Mutating a minibinder against a polyketide cyclase

Our target is a polyketide cyclase from Actinomycetes, with this sequence: MHTERHQTPATVDQVWAVIADGWSYPCWVVGASRMRAVSGDWPAPGARLHHSVGAWPALLDDDTEVVECEPGRRILLRAKARPFFGVAAVEITLEPQGGGTLISMREDASQGPGRFVPQAARQAAIARRNSETLTRLALIAEHATEPRRS

We start from this 82-residue minibinder: MSLLEFIKKLFSETGGNITHTEIHNELKKQFPDSDLTMEVPLVFDKEAGEEVQEIIPELEGETVIVHISNKTGELISVRLKN

This is the structural model for those sequences.
Amino acid sequence: MHTERHQTPATVDQVWAVIADGWSYPCWVVGASRMRAVSGDWPAPGARLHHSVGAWPALLDDDTEVVECEPGRRILLRAKARPFFGVAAVEITLEPQGGGTLISMREDASQGPGRFVPQAARQAAIARRNSETLTRLALIAEHATEPRRS
Amino acid sequence: MSLLEFIKKLFSETGGNITHTEIHNELKKQFPDSDLTMEVPLVFDKEAGEEVQEIIPELEGETVIVHISNKTGELISVRLKN
């Protein structure tokens, strides 16, 4: 289990709008490469992103499913990050902080070959990937138009 | 209306205030029952000297490349793939 945290001046609504934009997933999630489809009512529980992982021509089709969602506050994902970490549980939470947002991302590889990699090496790789992911999420959110009426 | 022309129209009408999901949904509305595909990577653009959001819709052999600044959110270009 690993948790990355990232402070951004973007509001909770700005950050959530990026998360709720399912087609934007490859723009901020390190390792995701191509969106092919969104099924269900993303980010409602049961919705799925149909994407690829890897680099062309060695792409693998994969999906990510919403397990739980508290709009504007929390999303729990089941990501099939093959071949690296098998199946991972990824939780993103948003807390208002000083006019901006504290973004927390917790990831645990629950299935597959990733659970057999030495724990310290696995945690270091997850930390680097998730730190970059949160940096990208924050950057996109900071430039997004506020989604609510004003 | 071609894929390229429609995408340019979308960005012009919205002033760039449009999400990736909204772009996809508008494309599906304009080209229903088509073989439309769309890819969305984040890439480093050497000419811009920065990472850009890249949106690559493709329809009936026409492939369009949209670049949006990841730093500012501004539209950089809309062009046909060469």
């Amino acid at each position: 289990m690993h948790t990355e945290r990232h402070q951004t001046p973007a509001t909770v609504d700005q950050v959530w709008a990026v998360i709720a934009d399912g087609w934007s997933y490859p723009c901020w999630v390190v390792g995701a490469s191509r969106m092919r489809a969104v099924s269900g009512d993303w980010p409602a529980p049961g919705a799925r992103l149909h994407h690829s992982v890897g680099a062309w021509p060695a792409l693998l089709d994969d999906d990510t499913e919403v397990v739980e969602c508290e709009p504007g506050r929390r999303i729990l994902l089941r990501a099939k990050a093959r071949p690296f970490f098998g199946v991972a549980a990824v939780e993103i939470t948003l807390e208002p902080q000083g006019g901006g947002t504290l973004i927390s991302m917790r990831e645990d590889a629950s299935q597959g070959p990733g659970r057999f990699v030495p724990q310290a090496a696995r945690q270091a790789a997850i930390a680097r990937r998730n730190s970059e992911t949160l940096t990208r999420l924050a950057l996109i959110a900071e430039h997004a138009t506020e989604p609510r009426r004003s | 209306m071609s894929l390229l022309e429609f995408i340019k129209k979308l960005f012009s009408e919205t002033g760039g205030n449009i999400t990736h999901t909204e772009i996809h949904n508008e494309l599906k509305k304009q080209f229903p029952d088509s073989d439309l595909t769309m890819e969305v990577p984040l890439v480093f653009d050497k000419e811009a000297g920065e990472e850009v959001q890249e949106i690559i819709p493709e329809l009936e052999g026409e492939t369009v490349i949209v670049h949006i600044s990841n730093k500012t959110g501004e539209l950089i270009s809309v062009r046909l793939k060469n």

Every structure and binding outcome here is a computer prediction, and none has been measured.

In round one, following Glu39Pro/Lys71Met, the target is predicted to be bound less well than by the starting design, our baseline. There, binder Glu39 lies against target Arg34, and binder Lys71 makes a backbone hydrogen bond to target His143. The mutant cannot be placed reliably, so its contacts are unknown. Proline may disturb the strand that holds position 39, but we cannot separate the two mutations.

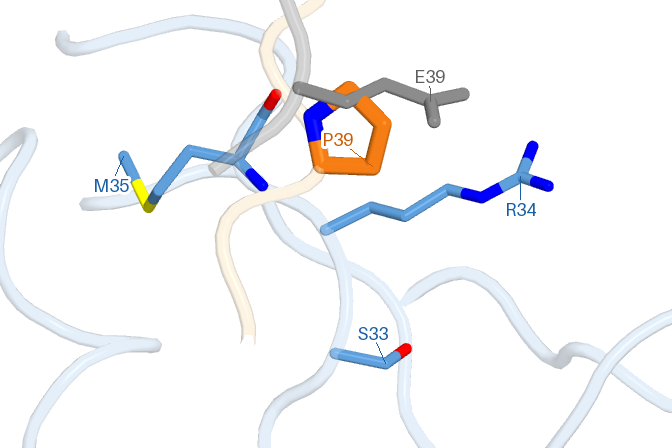
Glu39Pro is overlaid on the baseline near target Ser33, Arg34 and Met35, with the old side chain gray, the new one orange and target residues blue. Only one of the repeated predictions is pictured each time, with dashes for its possible hydrogen bonds; some don't hold up in repeat predictions, and the text doesn't count them.

In round two, the predicted effect of Thr21Ile/Leu42Val/Gln53Thr is a reduction in binding. Thr21, in the binder's second helix, hydrogen-bonds to target Asp21 and the backbone of Gly22 and Trp23. Binder Leu42 and Gln53 both touch target Cys27, and Leu42 also reaches Arg136. No trustworthy pose emerges, but the shorter valine and threonine might fall short of these partners.

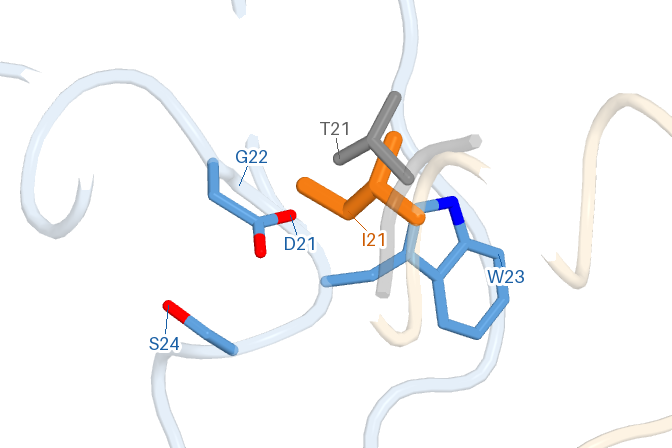
Thr21Ile is overlaid on the baseline beside target Asp21, Gly22 and Trp23.

With Asn17Asp/His24Arg present in round three, the binder's hold is expected to loosen. Binder Asn17, in a loop, touches target Thr145, while the helical His24 rests on target Trp23. The new arrangement is uncertain, though a long, charged arginine may suit that tryptophan less than a compact ring does.

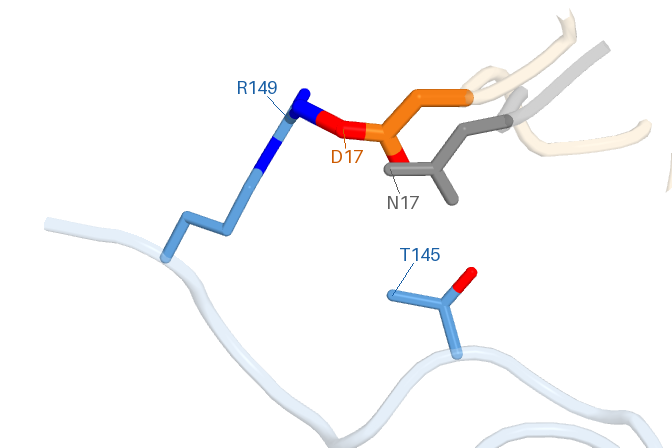
Asn17Asp is shown with target Thr145 and Arg149.

Owing to Met38Gly/Thr72Tyr in round four, the modelled complex weakens. Met38, on the binder's first strand, also leans on target Trp23, whereas binder Thr72 only grazes target His143. We have no dependable pose, but glycine leaves no side chain to cover the tryptophan and could loosen the strand.

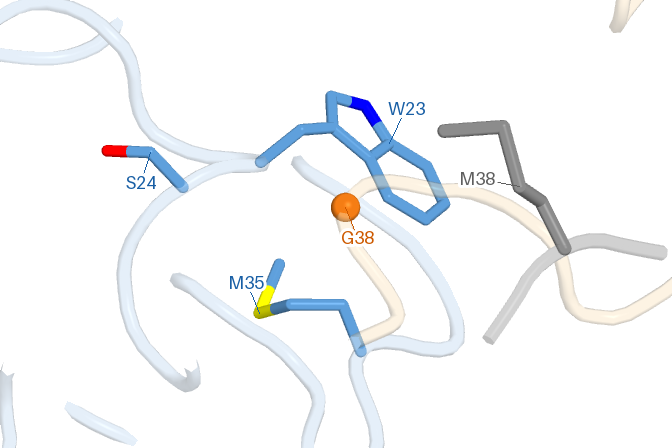
Met38Gly is overlaid on the baseline near target Trp23, Ser24 and Met35.

Round five brings Lys9Glu/His20Pro/Asn25Asp, and the target is predicted to be bound less well. Of these helical binder residues, only His20 has steady contacts, a backbone hydrogen bond to target Asp21 and packing against Trp23 and Ser24. The mutant's placement is unresolved, but proline has no backbone NH to donate and may forfeit that bond.

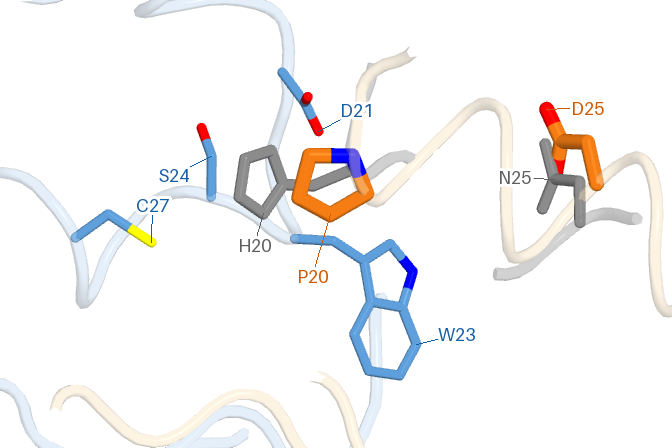
His20Pro and Asn25Asp appear with target Asp21, Trp23 and Ser24.

In round six, the computed effect of His20Pro/Glu39Asp/Thr72Asn is reduced binding. These positions face target Asp21, Arg34 and His143 respectively, and the mutant finds no convincing pose. Proline is again a reasonable suspect, though it shares the result with two other mutations.

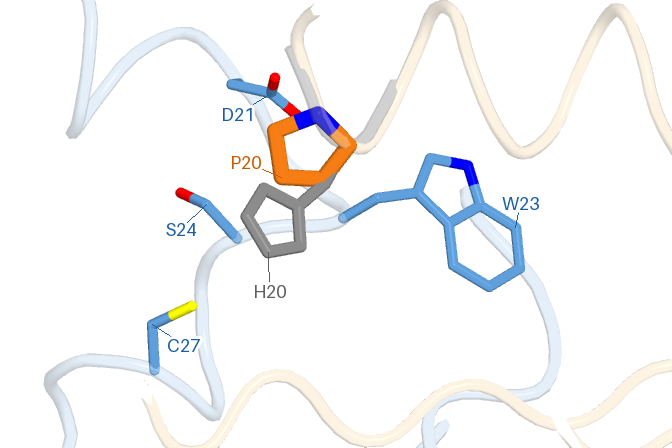
His20Pro is shown with target Asp21, Trp23, Ser24 and Cys27.

With Thr21Tyr/Leu42Ile/Gln53Ile in round seven, the binder's hold is predicted to loosen. Tyrosine may be too bulky where threonine sat close to the target backbone, and the two isoleucines reshape the surface that met target Cys27. Without a reliable pose, both explanations remain guesses.

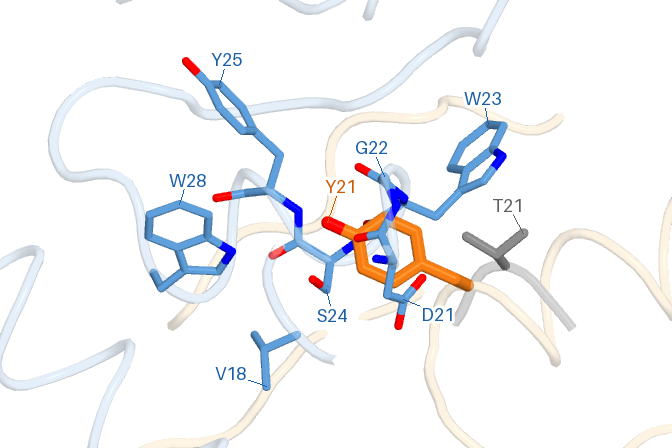
Thr21Tyr is overlaid on the baseline near target Asp21, Gly22 and Trp23.

After Thr21Gly/Gly73Leu in round eight, the modelled complex stays about as strong as before, and we keep the baseline. Binder Gly21 retains only the backbone hydrogen bond to target Asp21. Binder position 73, which had just brushed target His143, now packs against His143 and Ala144. Either the threonine side chain is dispensable, or the leucine makes up for its loss.

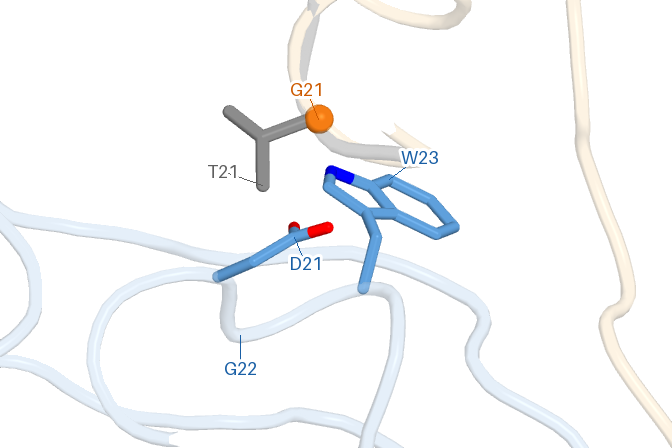
Thr21Gly appears with target Asp21, Gly22 and Trp23.

Following Met38Ser/Thr72Asn in round nine, the target is expected to be bound less well. The new contacts are uncertain, but a small polar serine is probably a poor substitute for methionine against target Trp23. That agrees with the glycine result, although both rounds also change binder Thr72.

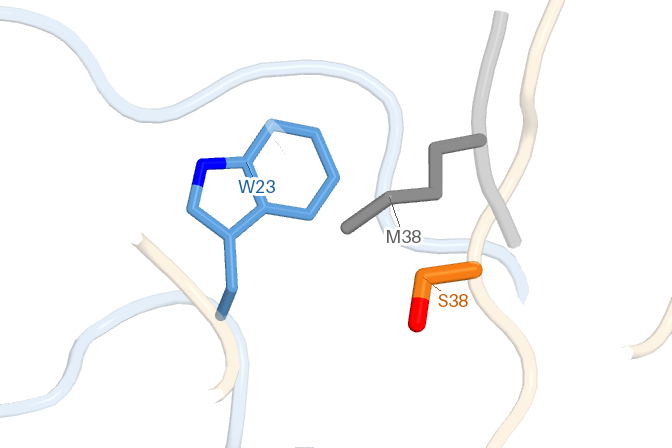
Met38Ser is shown beside target Trp23.

In round ten, the predicted effect of His20Ile/Lys71Thr is weaker binding. The binder gives up a ring beside target Trp23 and Ser24, and puts a branched residue in the loop by target His143. The ring may matter, but there is no settled pose to confirm it.

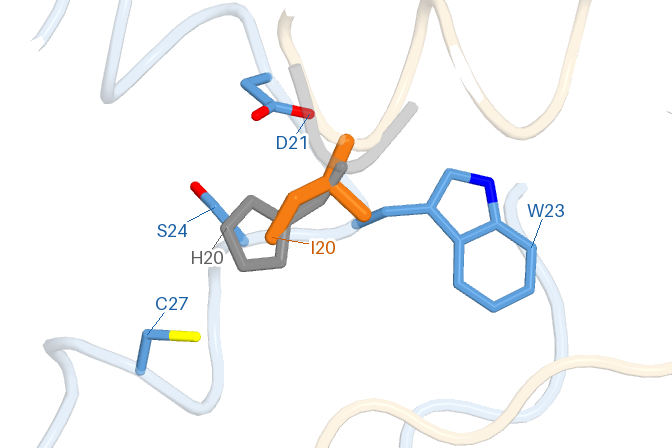
His20Ile appears with target Asp21, Trp23, Ser24 and Cys27.

With Glu39Asp/Asn70Phe present in round eleven, the binder's hold is predicted to tighten, and this becomes the baseline. The binder's loop residue Asn70 only skimmed target Leu139, Ile140 and His143. Phe70 settles against target Cys27, Arg136, Leu139 and Ile140, a largely nonpolar patch that should suit an aromatic ring better than an amide. Meanwhile, binder Asp39 stays against target Arg34 and adds hydrogen bonds to the backbone of Arg34 and Met35. Either mutation, or both, could supply the gain.

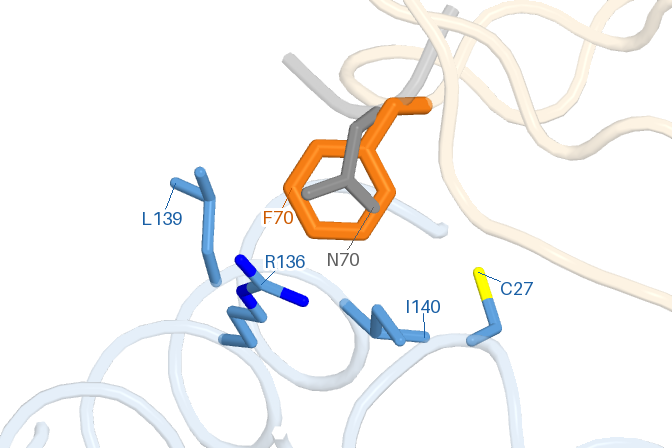
Asn70Phe is shown with target Cys27, Arg136, Leu139 and Ile140.

Owing to Val40Arg/Gly73Asp in round twelve, the modelled complex weakens greatly. Val40, on the binder's first strand, shares a backbone-to-backbone hydrogen bond with target Cys27, while binder Gly73 hardly reaches target His143. The mutant cannot be positioned with confidence, but so close an approach at 40 may leave no room for arginine.

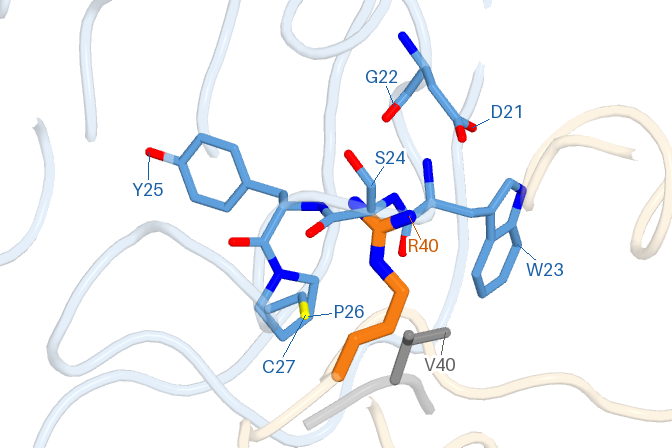
Val40Arg is overlaid on the baseline near target Trp23, Pro26 and Cys27.

Following His24Arg/Val40Ala/Leu42Phe in round thirteen, the target is predicted to be bound far less well. The binder loses a ring against target Trp23, shrinks one side chain beside target Cys27, and enlarges another against Cys27 and Arg136. Together these may spoil the fit, though we lack a credible pose to show how.

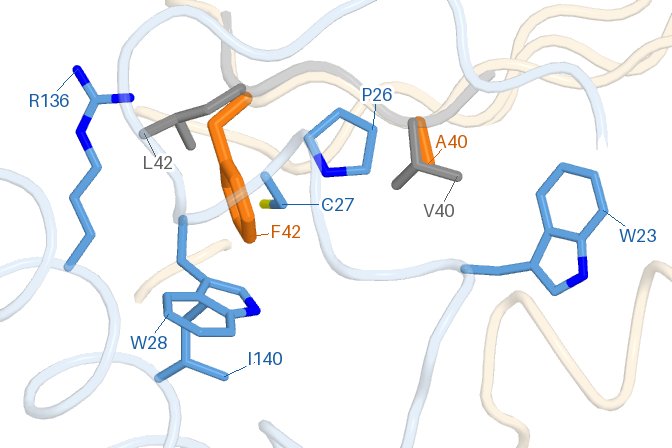
Leu42Phe and Val40Ala are overlaid on the baseline near target Trp23, Cys27 and Arg136.

In round fourteen, the computed effect of His20Glu/Phe70Asp/Lys71Gln is a large reduction in binding. Binder Lys71 scarcely meets the target in this baseline, so the other two are likelier causes. The pose is undetermined, but glutamate could repel target Asp21, and aspartate would bring a charge to the nonpolar target residues Leu139 and Ile140.

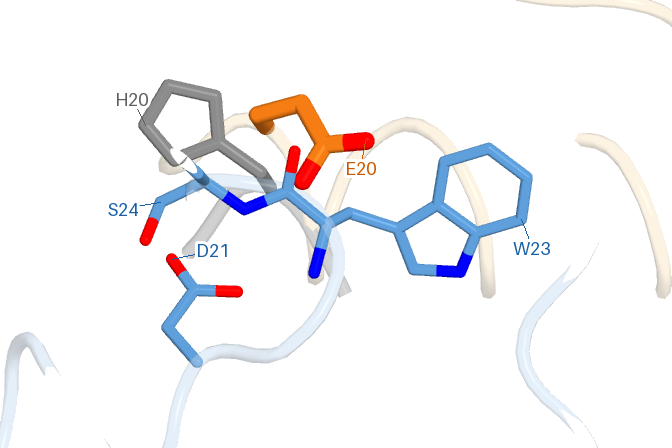
His20Glu is overlaid on the baseline beside target Asp21, Trp23 and Ser24.

With His20Ile/Phe70Asn/Lys71Glu in round fifteen, the binder's hold is expected to loosen sharply. Again no clear pose appears. Returning to asparagine presumably surrenders the packing against target Leu139 and Ile140, while isoleucine removes the ring beside target Trp23. We cannot tell what binder Glu71 adds to the loss.

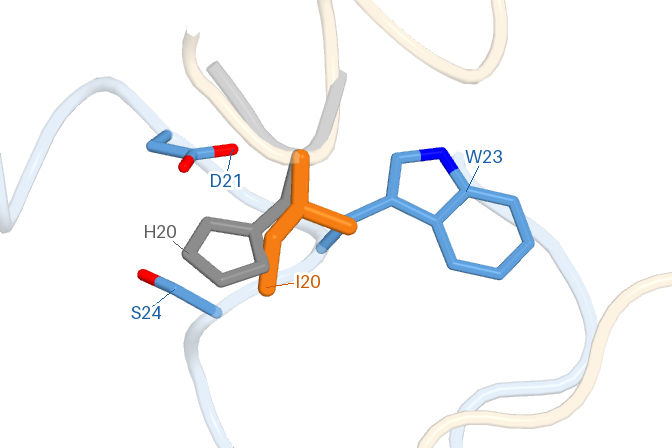
His20Ile is shown with target Asp21, Trp23 and Ser24.

Owing to His20Phe/Asp39Glu/Pro41Met in round sixteen, the modelled complex strengthens greatly, and all three mutations enter the baseline. Binder Phe20 loses histidine's side-chain hydrogen bond to target Asp21 but keeps the backbone one, and lays a more hydrophobic ring against Trp23 and Ser24. The longer Glu39 trades aspartate's bonds to the target backbone for salt bridges with both Arg34 and Arg36. Binder Met41 lies against target Arg34, whereas proline only grazed Pro26 and Cys27.

The neighbours adjust too. Binder Val40 moves its backbone hydrogen bond from target Cys27 to Met35 and gains packing against Trp23 and Pro26. Binder Thr21 loses its bond to target Gly22 and its packing against Trp23. Removing proline may free the binder's strand to pair with the target's, but no mutation can take the credit alone.

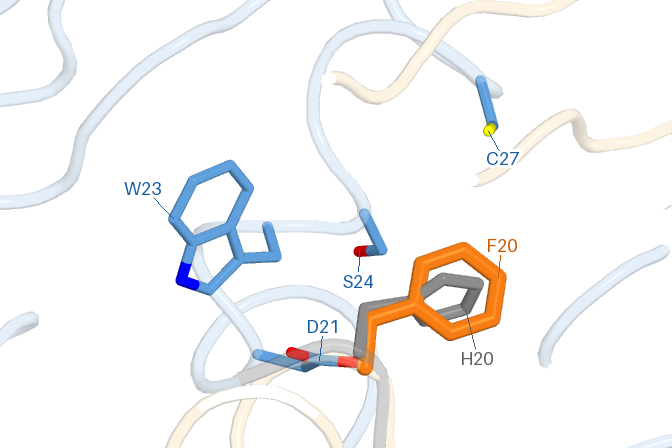
His20Phe appears with target Asp21, Trp23, Ser24 and Cys27.

Following Thr21Ser/Ile56Leu/Phe70Trp in round seventeen, the target is predicted to be bound less well than by the new baseline. Binder Ser21 preserves the bonds to target Asp21, and position 56 loses only a faint touch on target Arg34. Binder Trp70 keeps phenylalanine's partners and adds a hydrogen bond to the backbone of target Cys27, while binder Val40 gains a backbone bond to target Arg34. However, binder Glu39 loses its packing against Arg34 and its salt bridge to Arg36, and binder Leu42 leaves target Arg136. Perhaps the larger ring shifts the binder at a cost the new bonds cannot repay.

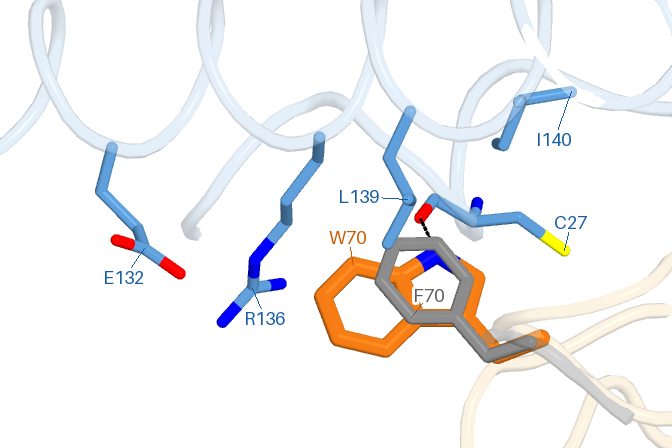
Phe70Trp is shown with target Cys27, Arg136, Leu139 and Ile140.

In round eighteen, the predicted effect of Phe20Pro/Glu39Asp/Leu80Ile is a large drop in binding. Binder Pro20 still touches target Trp23 but loses Ser24 and the backbone bond to Asp21, as its chemistry suggests it would. The shorter Asp39 bridges to target Arg34 alone, and binder Leu42 parts from target Arg136. Binder position 80 has no steady contact before or after, so the first two mutations are more plausible causes.

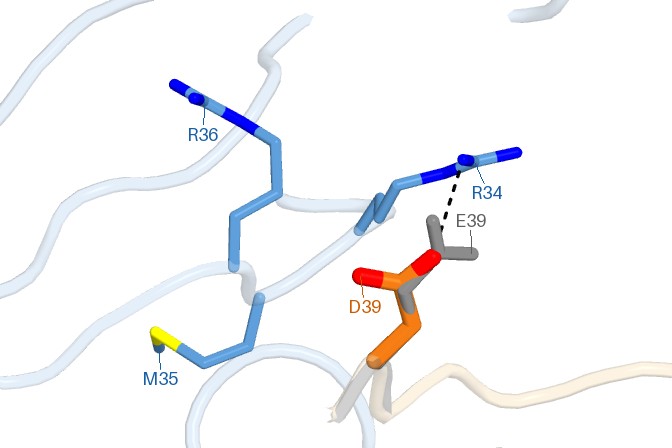
Glu39Asp appears with target Arg34, Met35 and Arg36.

With Phe20Ile/Glu39Asn in round nineteen, the binder's hold is expected to loosen. Binder Ile20 keeps the same partners as phenylalanine, while neutral Asn39 touches target Arg34 but forms neither salt bridge. Binder Thr21 regains contacts with target Gly22 and Trp23, and binder Leu42 loses target Arg136. The missing charge is the most visible explanation, though the missing ring may contribute.

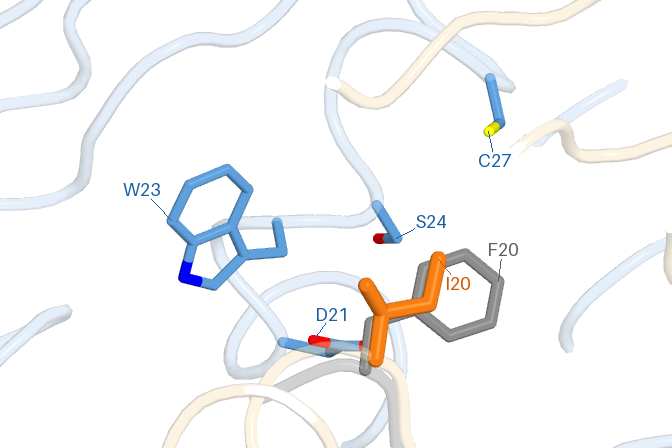
Phe20Ile is shown with target Asp21, Trp23, Ser24 and Cys27.

The best design overall comes from round sixteen, with a confidently modelled interface and far better predicted binding than the start. It carries His20Phe/Pro41Met/Asn70Phe, position 39 having returned to glutamate, and reads: MSLLEFIKKLFSETGGNITFTEIHNELKKQFPDSDLTMEVMLVFDKEAGEEVQEIIPELEGETVIVHISFKTGELISVRLKN

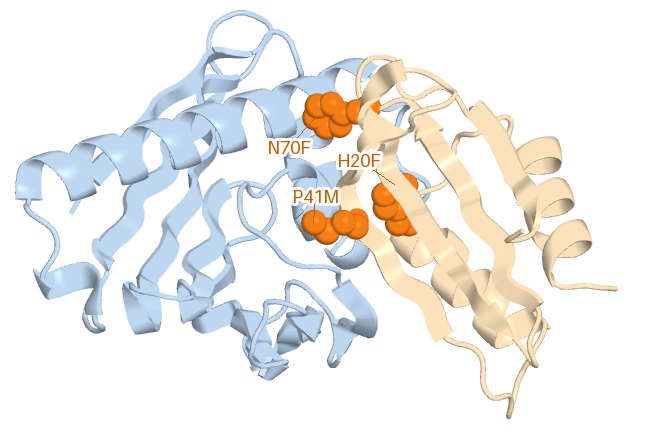
The final complex shows the target in pale blue, the binder in pale orange, and side chains that differ from the start as orange spheres.

So what does this target want from a binder? The predictions favor good cover for target Trp23, supplied by binder Phe20, His24, Met38 and Val40, with backbone hydrogen bonds from positions 20 and 21 to target Asp21. They favor a binder strand that pairs with target Met35 and carries a glutamate at 39, long enough to reach both Arg34 and Arg36. Binder Met41 and Glu54 add packing and another salt bridge to target Arg34. They also favor phenylalanine at binder position 70 against target Arg136, Leu139 and Ile140, with binder Leu42 and Gln53 covering target Cys27.

The predictions argue against proline at binder position 20, a neutral residue at 39, very small residues at 38, bulky ones at 21, arginine at 24 or 40, and small polar residues or the larger tryptophan at 70. Because every round changes several residues, these preferences are inferences from combinations of mutations.